# A helical minibinder against a Nocardia tengchongensis nitroreductase/quinone reductase family protein

The starting design is an 83-residue helical minibinder that lays its first helix across a nitroreductase/quinone reductase family protein from Nocardia tengchongensis. All structures and binding effects described here come from computational prediction, and none from experiment.

Target sequence: MLLRLTRGRLSATLVFPTAVLETEGARTGARRRNAIIYFMDGDDAVIAASNAGAATNPAWYYNLLANPDVVFGGAPMRATVIDDDTERQRLRTIADHVFPAYIPYRREASRAGRTIPIIRLTPREAGSAP

Starting binder sequence: NDIDEYYKLSEIGIDLHIILAEVEVFLEDNKGKNVSEKDIKKVMLDVYKSYSKFSQKILKDWLEKNADSDFEKLLLEVIKESE

Binder helix 1 begins against a target helix spanning Pro100 to Glu108, sets Ile14 among the target's Phe16, Ile37, Phe99, Ala101 and Tyr105, and continues toward a strand bearing Arg33 and Ala35. Binder helix 3 and the preceding loop meet the target loop around Ala52, while the start of helix 4 lies near the target's N-terminus.

Each variant is built on and compared with the incumbent, the best design so far. Replacements always refer to the binder.

## The acidic residues of helix 1

The first variant combines E11D, D15P and D70E. In the starting design, Glu11 rests against target Tyr105, Asp15 hydrogen-bonds to the same tyrosine, and Asp70 forms a salt bridge with target Arg7. Predicted affinity decreases sharply. The binder shifts, Asp11 and Pro15 only graze the target, Glu70 finds no lasting partner, and binder Tyr7 and Leu20 lose target Ile103 and Leu2, respectively. Proline lacks the hydrogen-bonding side chain and tends to distort helices, making it a plausible but unproven cause.

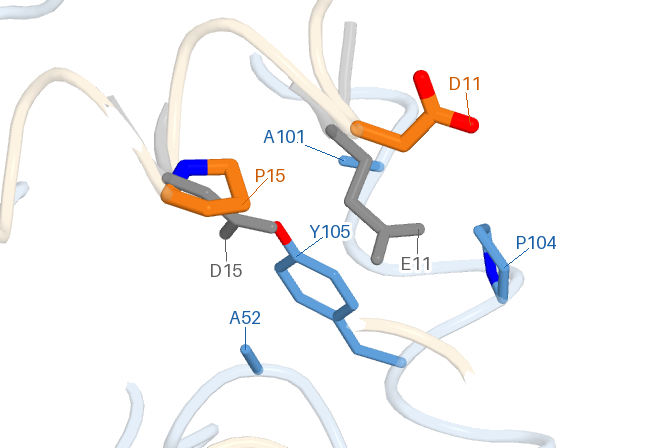
E11D and D15P near target Ala101, Pro104 and Tyr105, with old side chains in gray, new ones in orange and target residues in blue. Each close-up shows one of several predicted models, with close polar atoms joined by dashes; only those that persist from model to model count as bonds in the text.

E22R, E24L and L27Q come next. Glu22 hydrogen-bonds to the backbone of target Ala35, Glu24 brushes target Leu2, and Leu27 has no regular partner on the target. The variant scores far below the incumbent. No reliable binding geometry emerges, perhaps because arginine, a hydrogen-bond donor, cannot stand in for an accepting carboxylate and brings positive charge near target Arg33.

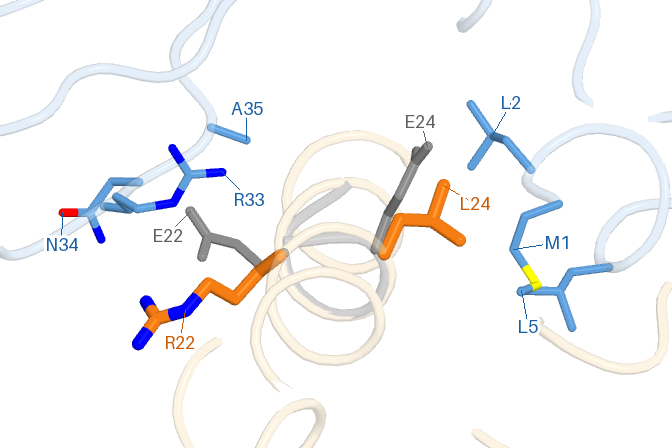
E22R and E24L, overlaid on the incumbent's pose, with target Leu2, Arg33 and Ala35.

E22L then changes the partner of target Ala35 alone. The predicted effect is strongly negative. This single replacement leaves the binder without a dependable placement, which suggests that the target backbone here needs a hydrogen-bond acceptor, something neither leucine nor arginine supplies.

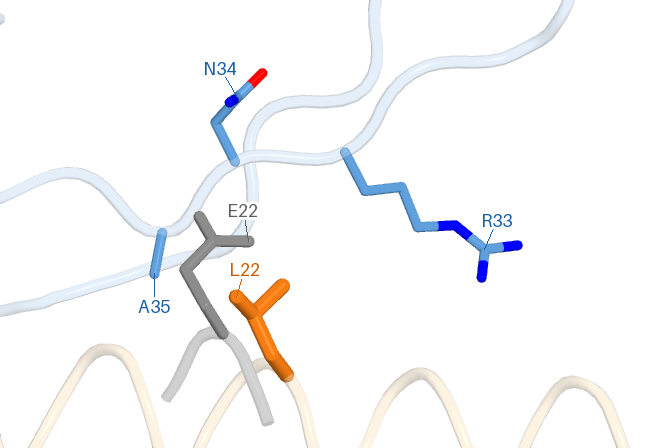
E22L beside target Arg33, Asn34 and Ala35.

## Helix 3 and the edges of the interface

G13Q is paired with F54Y. Gly13 lies at the fringe of target Phe16, and Phe54 leans on target Glu108. The pair is predicted to be neutral. Gln13 now lies against Phe16 and Tyr54 preserves the contact with Glu108, so both sites appear to have room for a larger, polar group. The incumbent is retained.

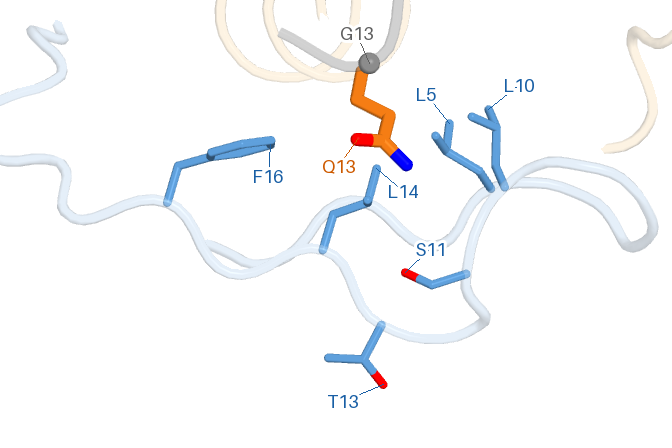
G13Q among target residues including Leu10, Leu14 and Phe16.

K38D reverses a charge in helix 2, where Lys38 makes no sustained contact with the target. Predicted affinity is essentially unchanged. Asp38 is equally uninvolved, as expected away from the interface, and is not adopted.

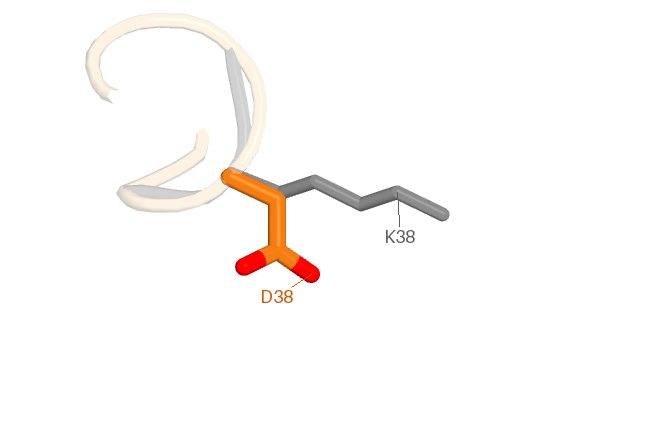
K38D, with no target residue close enough to be drawn.

S55L replaces a serine that hydrogen-bonds to the backbone of target Ala52. It is predicted to be highly deleterious. The complex no longer has a well-defined arrangement, probably because leucine removes the hydroxyl and adds bulk where the binder closely approaches the target loop.

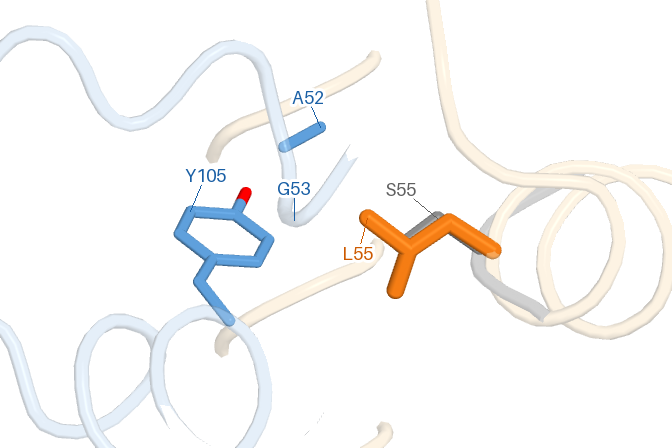
S55L, overlaid on the incumbent's pose, with target Ala52, Gly53 and Tyr105.

Another variant joins D29K, S55Q and D70T. Asp29 and Asp70 form salt bridges with target Arg33 and Arg7, respectively, and Ser55 bonds to target Ala52. Predicted affinity falls steeply. The binder's position becomes uncertain, and any of the replacements could be responsible: both acidic partners are removed, and glutamine may be too long to reproduce serine's hydrogen bond.

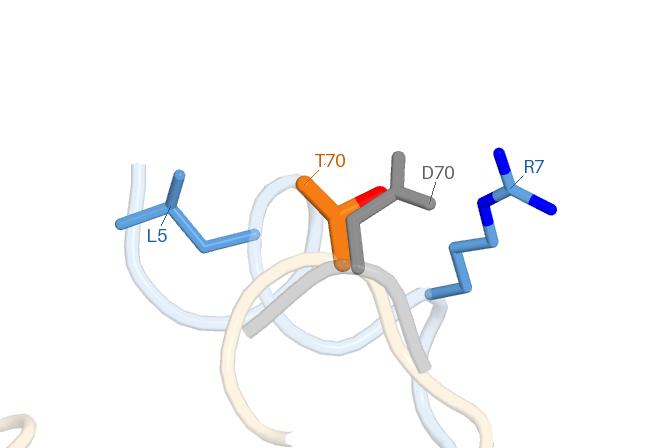
D70T, overlaid on the incumbent's pose, near target Leu5 and Arg7.

L16A, E28V and F71N alter more peripheral sites. Leu16 and Glu28 only skim target Leu10 and Arg33, respectively, while Phe71 rests on target Leu5. This variant scores well below the incumbent. It yields no trustworthy bound structure, which such modest contacts hardly explain. Removing two large hydrophobic side chains might weaken the binder's own fold.

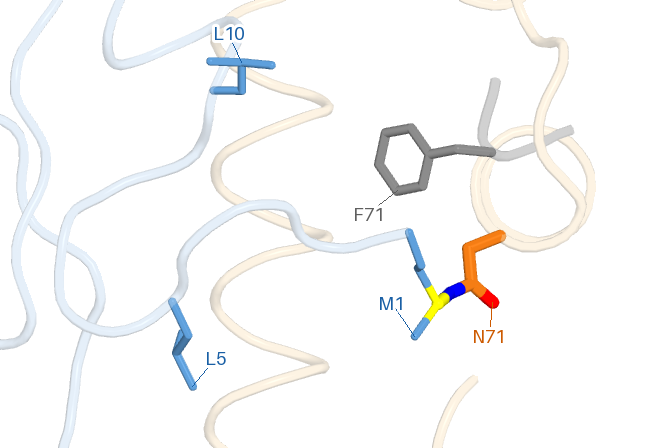
F71N near target Met1, Leu5 and Leu10.

## The hydrophobic patch and its flanks

D4E, I14F and F54Y are introduced together. Asp4 has no consistent target partner, Ile14 occupies the hydrophobic patch around target Phe16 and Phe99, and Phe54 contacts target Glu108. Predicted affinity increases, and this variant becomes the incumbent. Glu4 reaches target Arg107 to form a salt bridge, Phe14 adds target Tyr102 to the isoleucine's contacts, and Tyr54 stays against Glu108, although binder Ser10 loses its hydrogen bond to the target Ala101 backbone. Since F54Y appeared in a neutral pair, the longer acid and the fuller occupation of an aromatic patch are the likelier contributors, but neither is isolated.

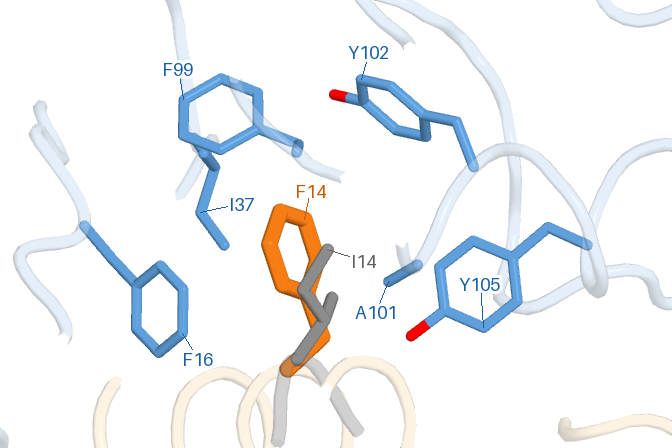
I14F among target Phe16, Ile37, Phe99, Ala101, Tyr102 and Tyr105.

S50H enlarges a residue at the end of helix 2 that lightly contacts target Asn51 and Ala54. The variant scores level with the incumbent and is set aside. His50 remains just as marginal, while binder Tyr7 gains target Arg107 and binder Ile18 loses target Ile37. The histidine apparently finds little to engage.

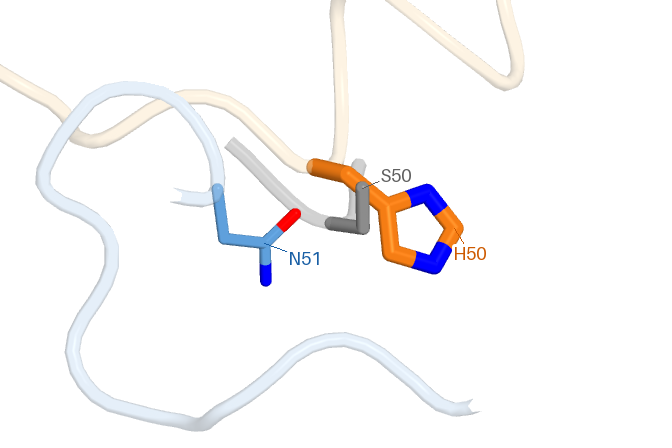
S50H beside target Asn51.

E24A and F71V shorten two side chains. Glu24 grazes target Leu2, and Phe71 has no persistent target contact in the current incumbent. The predicted effect is negligible. Neither new residue engages the target, though binder Asp15 gains packing against target Tyr105. These positions seem to contribute little directly, and the incumbent stands.

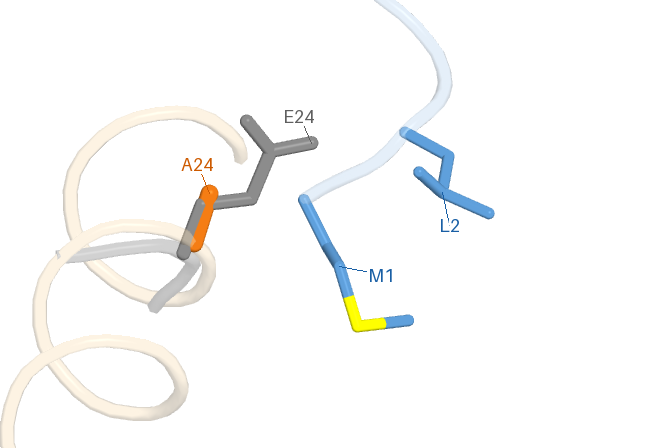
E24A near target Met1 and Leu2.

The next variant carries E4M, E28F and S50T. Glu4 holds the salt bridge to target Arg107, Glu28 brushes target Arg33, and Ser50 borders target Asn51 and Ala54. Together the replacements are predicted to be severely deleterious. No convincing complex is obtained. Loss of negative charge near two arginines is one possible reason, though the starting design docks without the Arg107 bridge, so that loss is unlikely to explain everything.

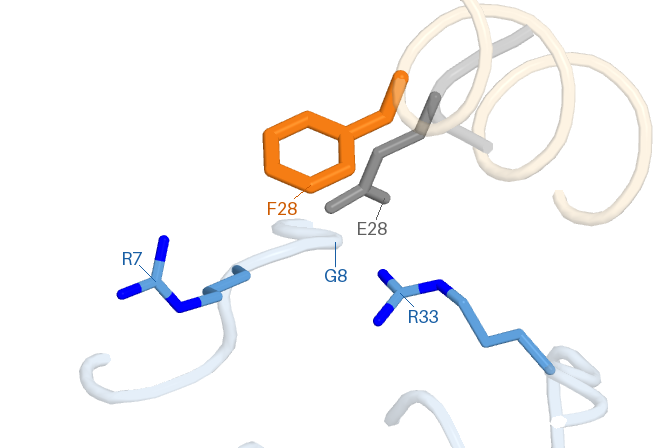
E28F near target Arg7, Gly8 and Arg33.

G13A is combined with L20S. Gly13 makes glancing contact with target Leu10 and Phe16, and Leu20 by now has no stable target partner. The predicted effect is positive, and both replacements are carried forward. Ala13 nestles against Phe16, while Ser20 stays clear of the target. Glutamine also reached Phe16 without an evident gain, so contact alone may not be the reason. Alanine's compact shape and its stronger helix preference than glycine could matter, as could L20S.

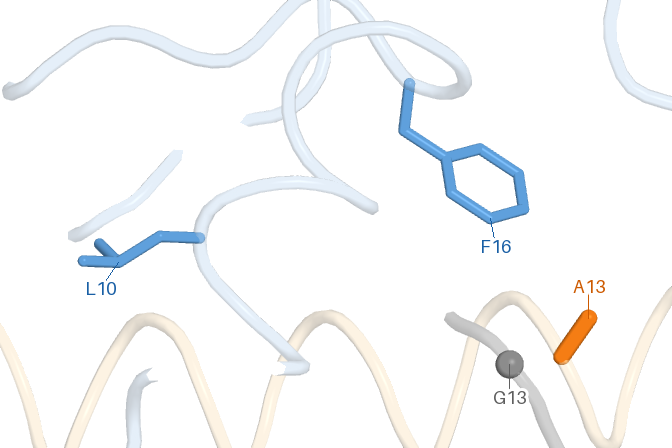
G13A beside target Leu10 and Phe16.

## The surface from target Pro100 to Glu108

S10M, F14I and V35I follow. Ser10 sits against target Pro100, Phe14 fills the hydrophobic patch, and Val35 lies in a loop without regular target contact. Predicted affinity decreases. Met10 keeps Pro100 and Ile35 remains uninvolved, but Ile14 gives up target Tyr102 and binder Glu11 loses target Pro104. This again fits a preference for an aromatic ring at position 14, although the methionine may share responsibility.

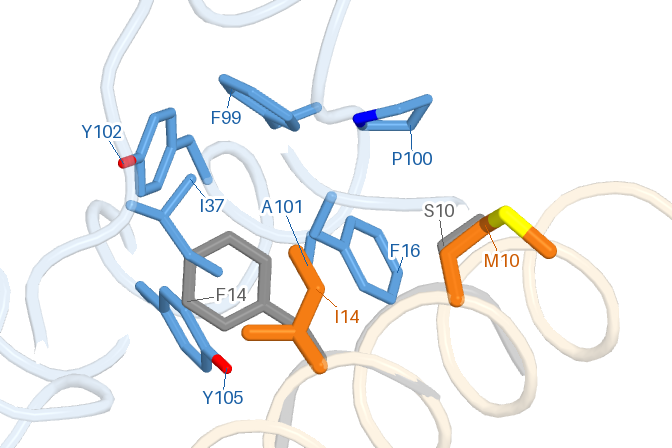
F14I and S10M with target residues including Phe16, Pro100, Tyr102 and Tyr105.

E11M replaces a glutamate lying across target Ala101, Pro104 and Tyr105. The variant scores above the incumbent and succeeds it. Met11 covers the same residues, while binder Tyr7 gains target Arg107 and binder Ser10 gains target Ala101. This surface is largely nonpolar, so methionine probably offers similar reach without the cost of shielding a charge from water.

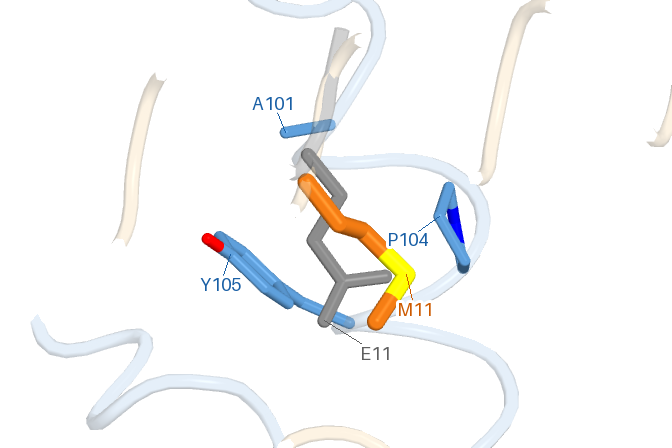
E11M against target Ala101, Pro104 and Tyr105.

E4F, Y7F and E28R are then made together. Glu4 pairs with target Arg107, Tyr7 lies along target Ile103, Pro104 and Arg107, and Glu28 just reaches target Leu5. A large decrease in predicted affinity results. Phe4 makes no lasting contact, Phe7 keeps Ile103 and Pro104 but trades Arg107 for Pro100, and Arg28 only brushes target Val20. Both residues thus release Arg107, suggesting that it favors polar partners, though the charge reversal at position 28 may also contribute.

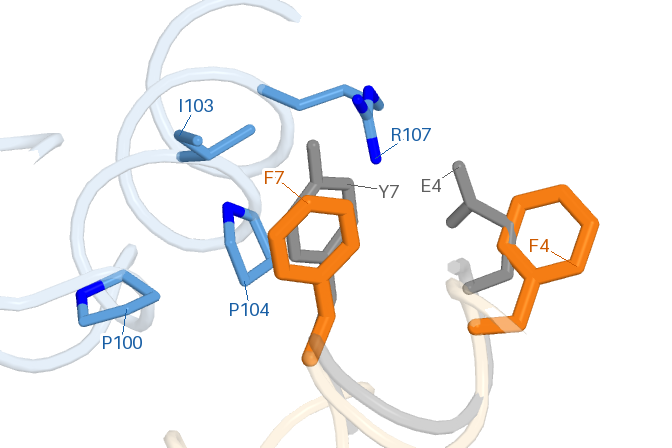
Y7F and E4F with target Pro100, Ile103, Pro104 and Arg107.

M11K places a positive charge where Met11 covers target Ala101, Pro104 and Tyr105. The predicted effect is markedly negative. Lys11 retains Pro104 and Tyr105 and forms a salt bridge with target Glu108, but leaves Ala101. Binder Ser52 and Ser55 also bond to Glu108, and Ser52 loses its hold on target Ala52 and Gly53. The new polar contacts apparently fail to repay the lost nonpolar cover and loop pairing. As with glutamate, a charge seems to suit this site less well than methionine.

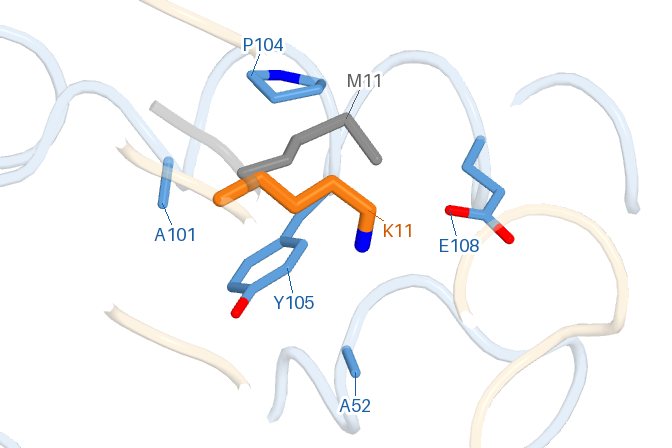
M11K with target Ala52, Ala101, Pro104, Tyr105 and Glu108.

## The final design and the target's preferences

The best design overall is the incumbent established by E11M, which also carries D4E, G13A, I14F, L20S and F54Y. Its predicted affinity is far above that of the starting design, and its interface is modelled with confidence.

Final binder sequence: NDIEEYYKLSMIAFDLHIISAEVEVFLEDNKGKNVSEKDIKKVMLDVYKSYSKYSQKILKDWLEKNADSDFEKLLLEVIKESE

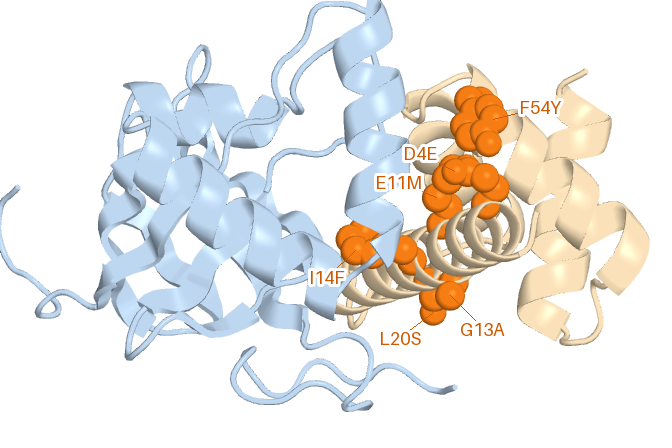
The final complex, with the target in pale blue, the binder in pale orange and side chains that differ from the start as orange spheres.

The predictions favor a nonpolar center on binder helix 1. Position 11 prefers a long, uncharged side chain over target Ala101, Pro104 and Tyr105. On evidence from combined replacements, position 14 prefers an aromatic ring in the patch that includes target Tyr102, and position 13 suits alanine against target Phe16. Binder His17 and Ile18, never varied, extend this surface over target Ile37.

Around that center, the predictions favor specific polar partners. The clearest are the binder's Glu22 and Ser55, which hydrogen-bond to the target backbone at Ala35 and Ala52, with binder Ser52 reinforcing the latter loop. Less directly, they support keeping binder Glu4 and Tyr7 at target Arg107, binder Asp15 at target Tyr105 and binder Asp29 at target Arg33. Binder positions 38 and 50 appear tolerant of the replacements made there alone. The predictions argue against hydrophobic residues at positions 22 and 55, charge at position 11, probably proline within helix 1, and any new salt bridge that costs the pairing with the target's Ala52 loop.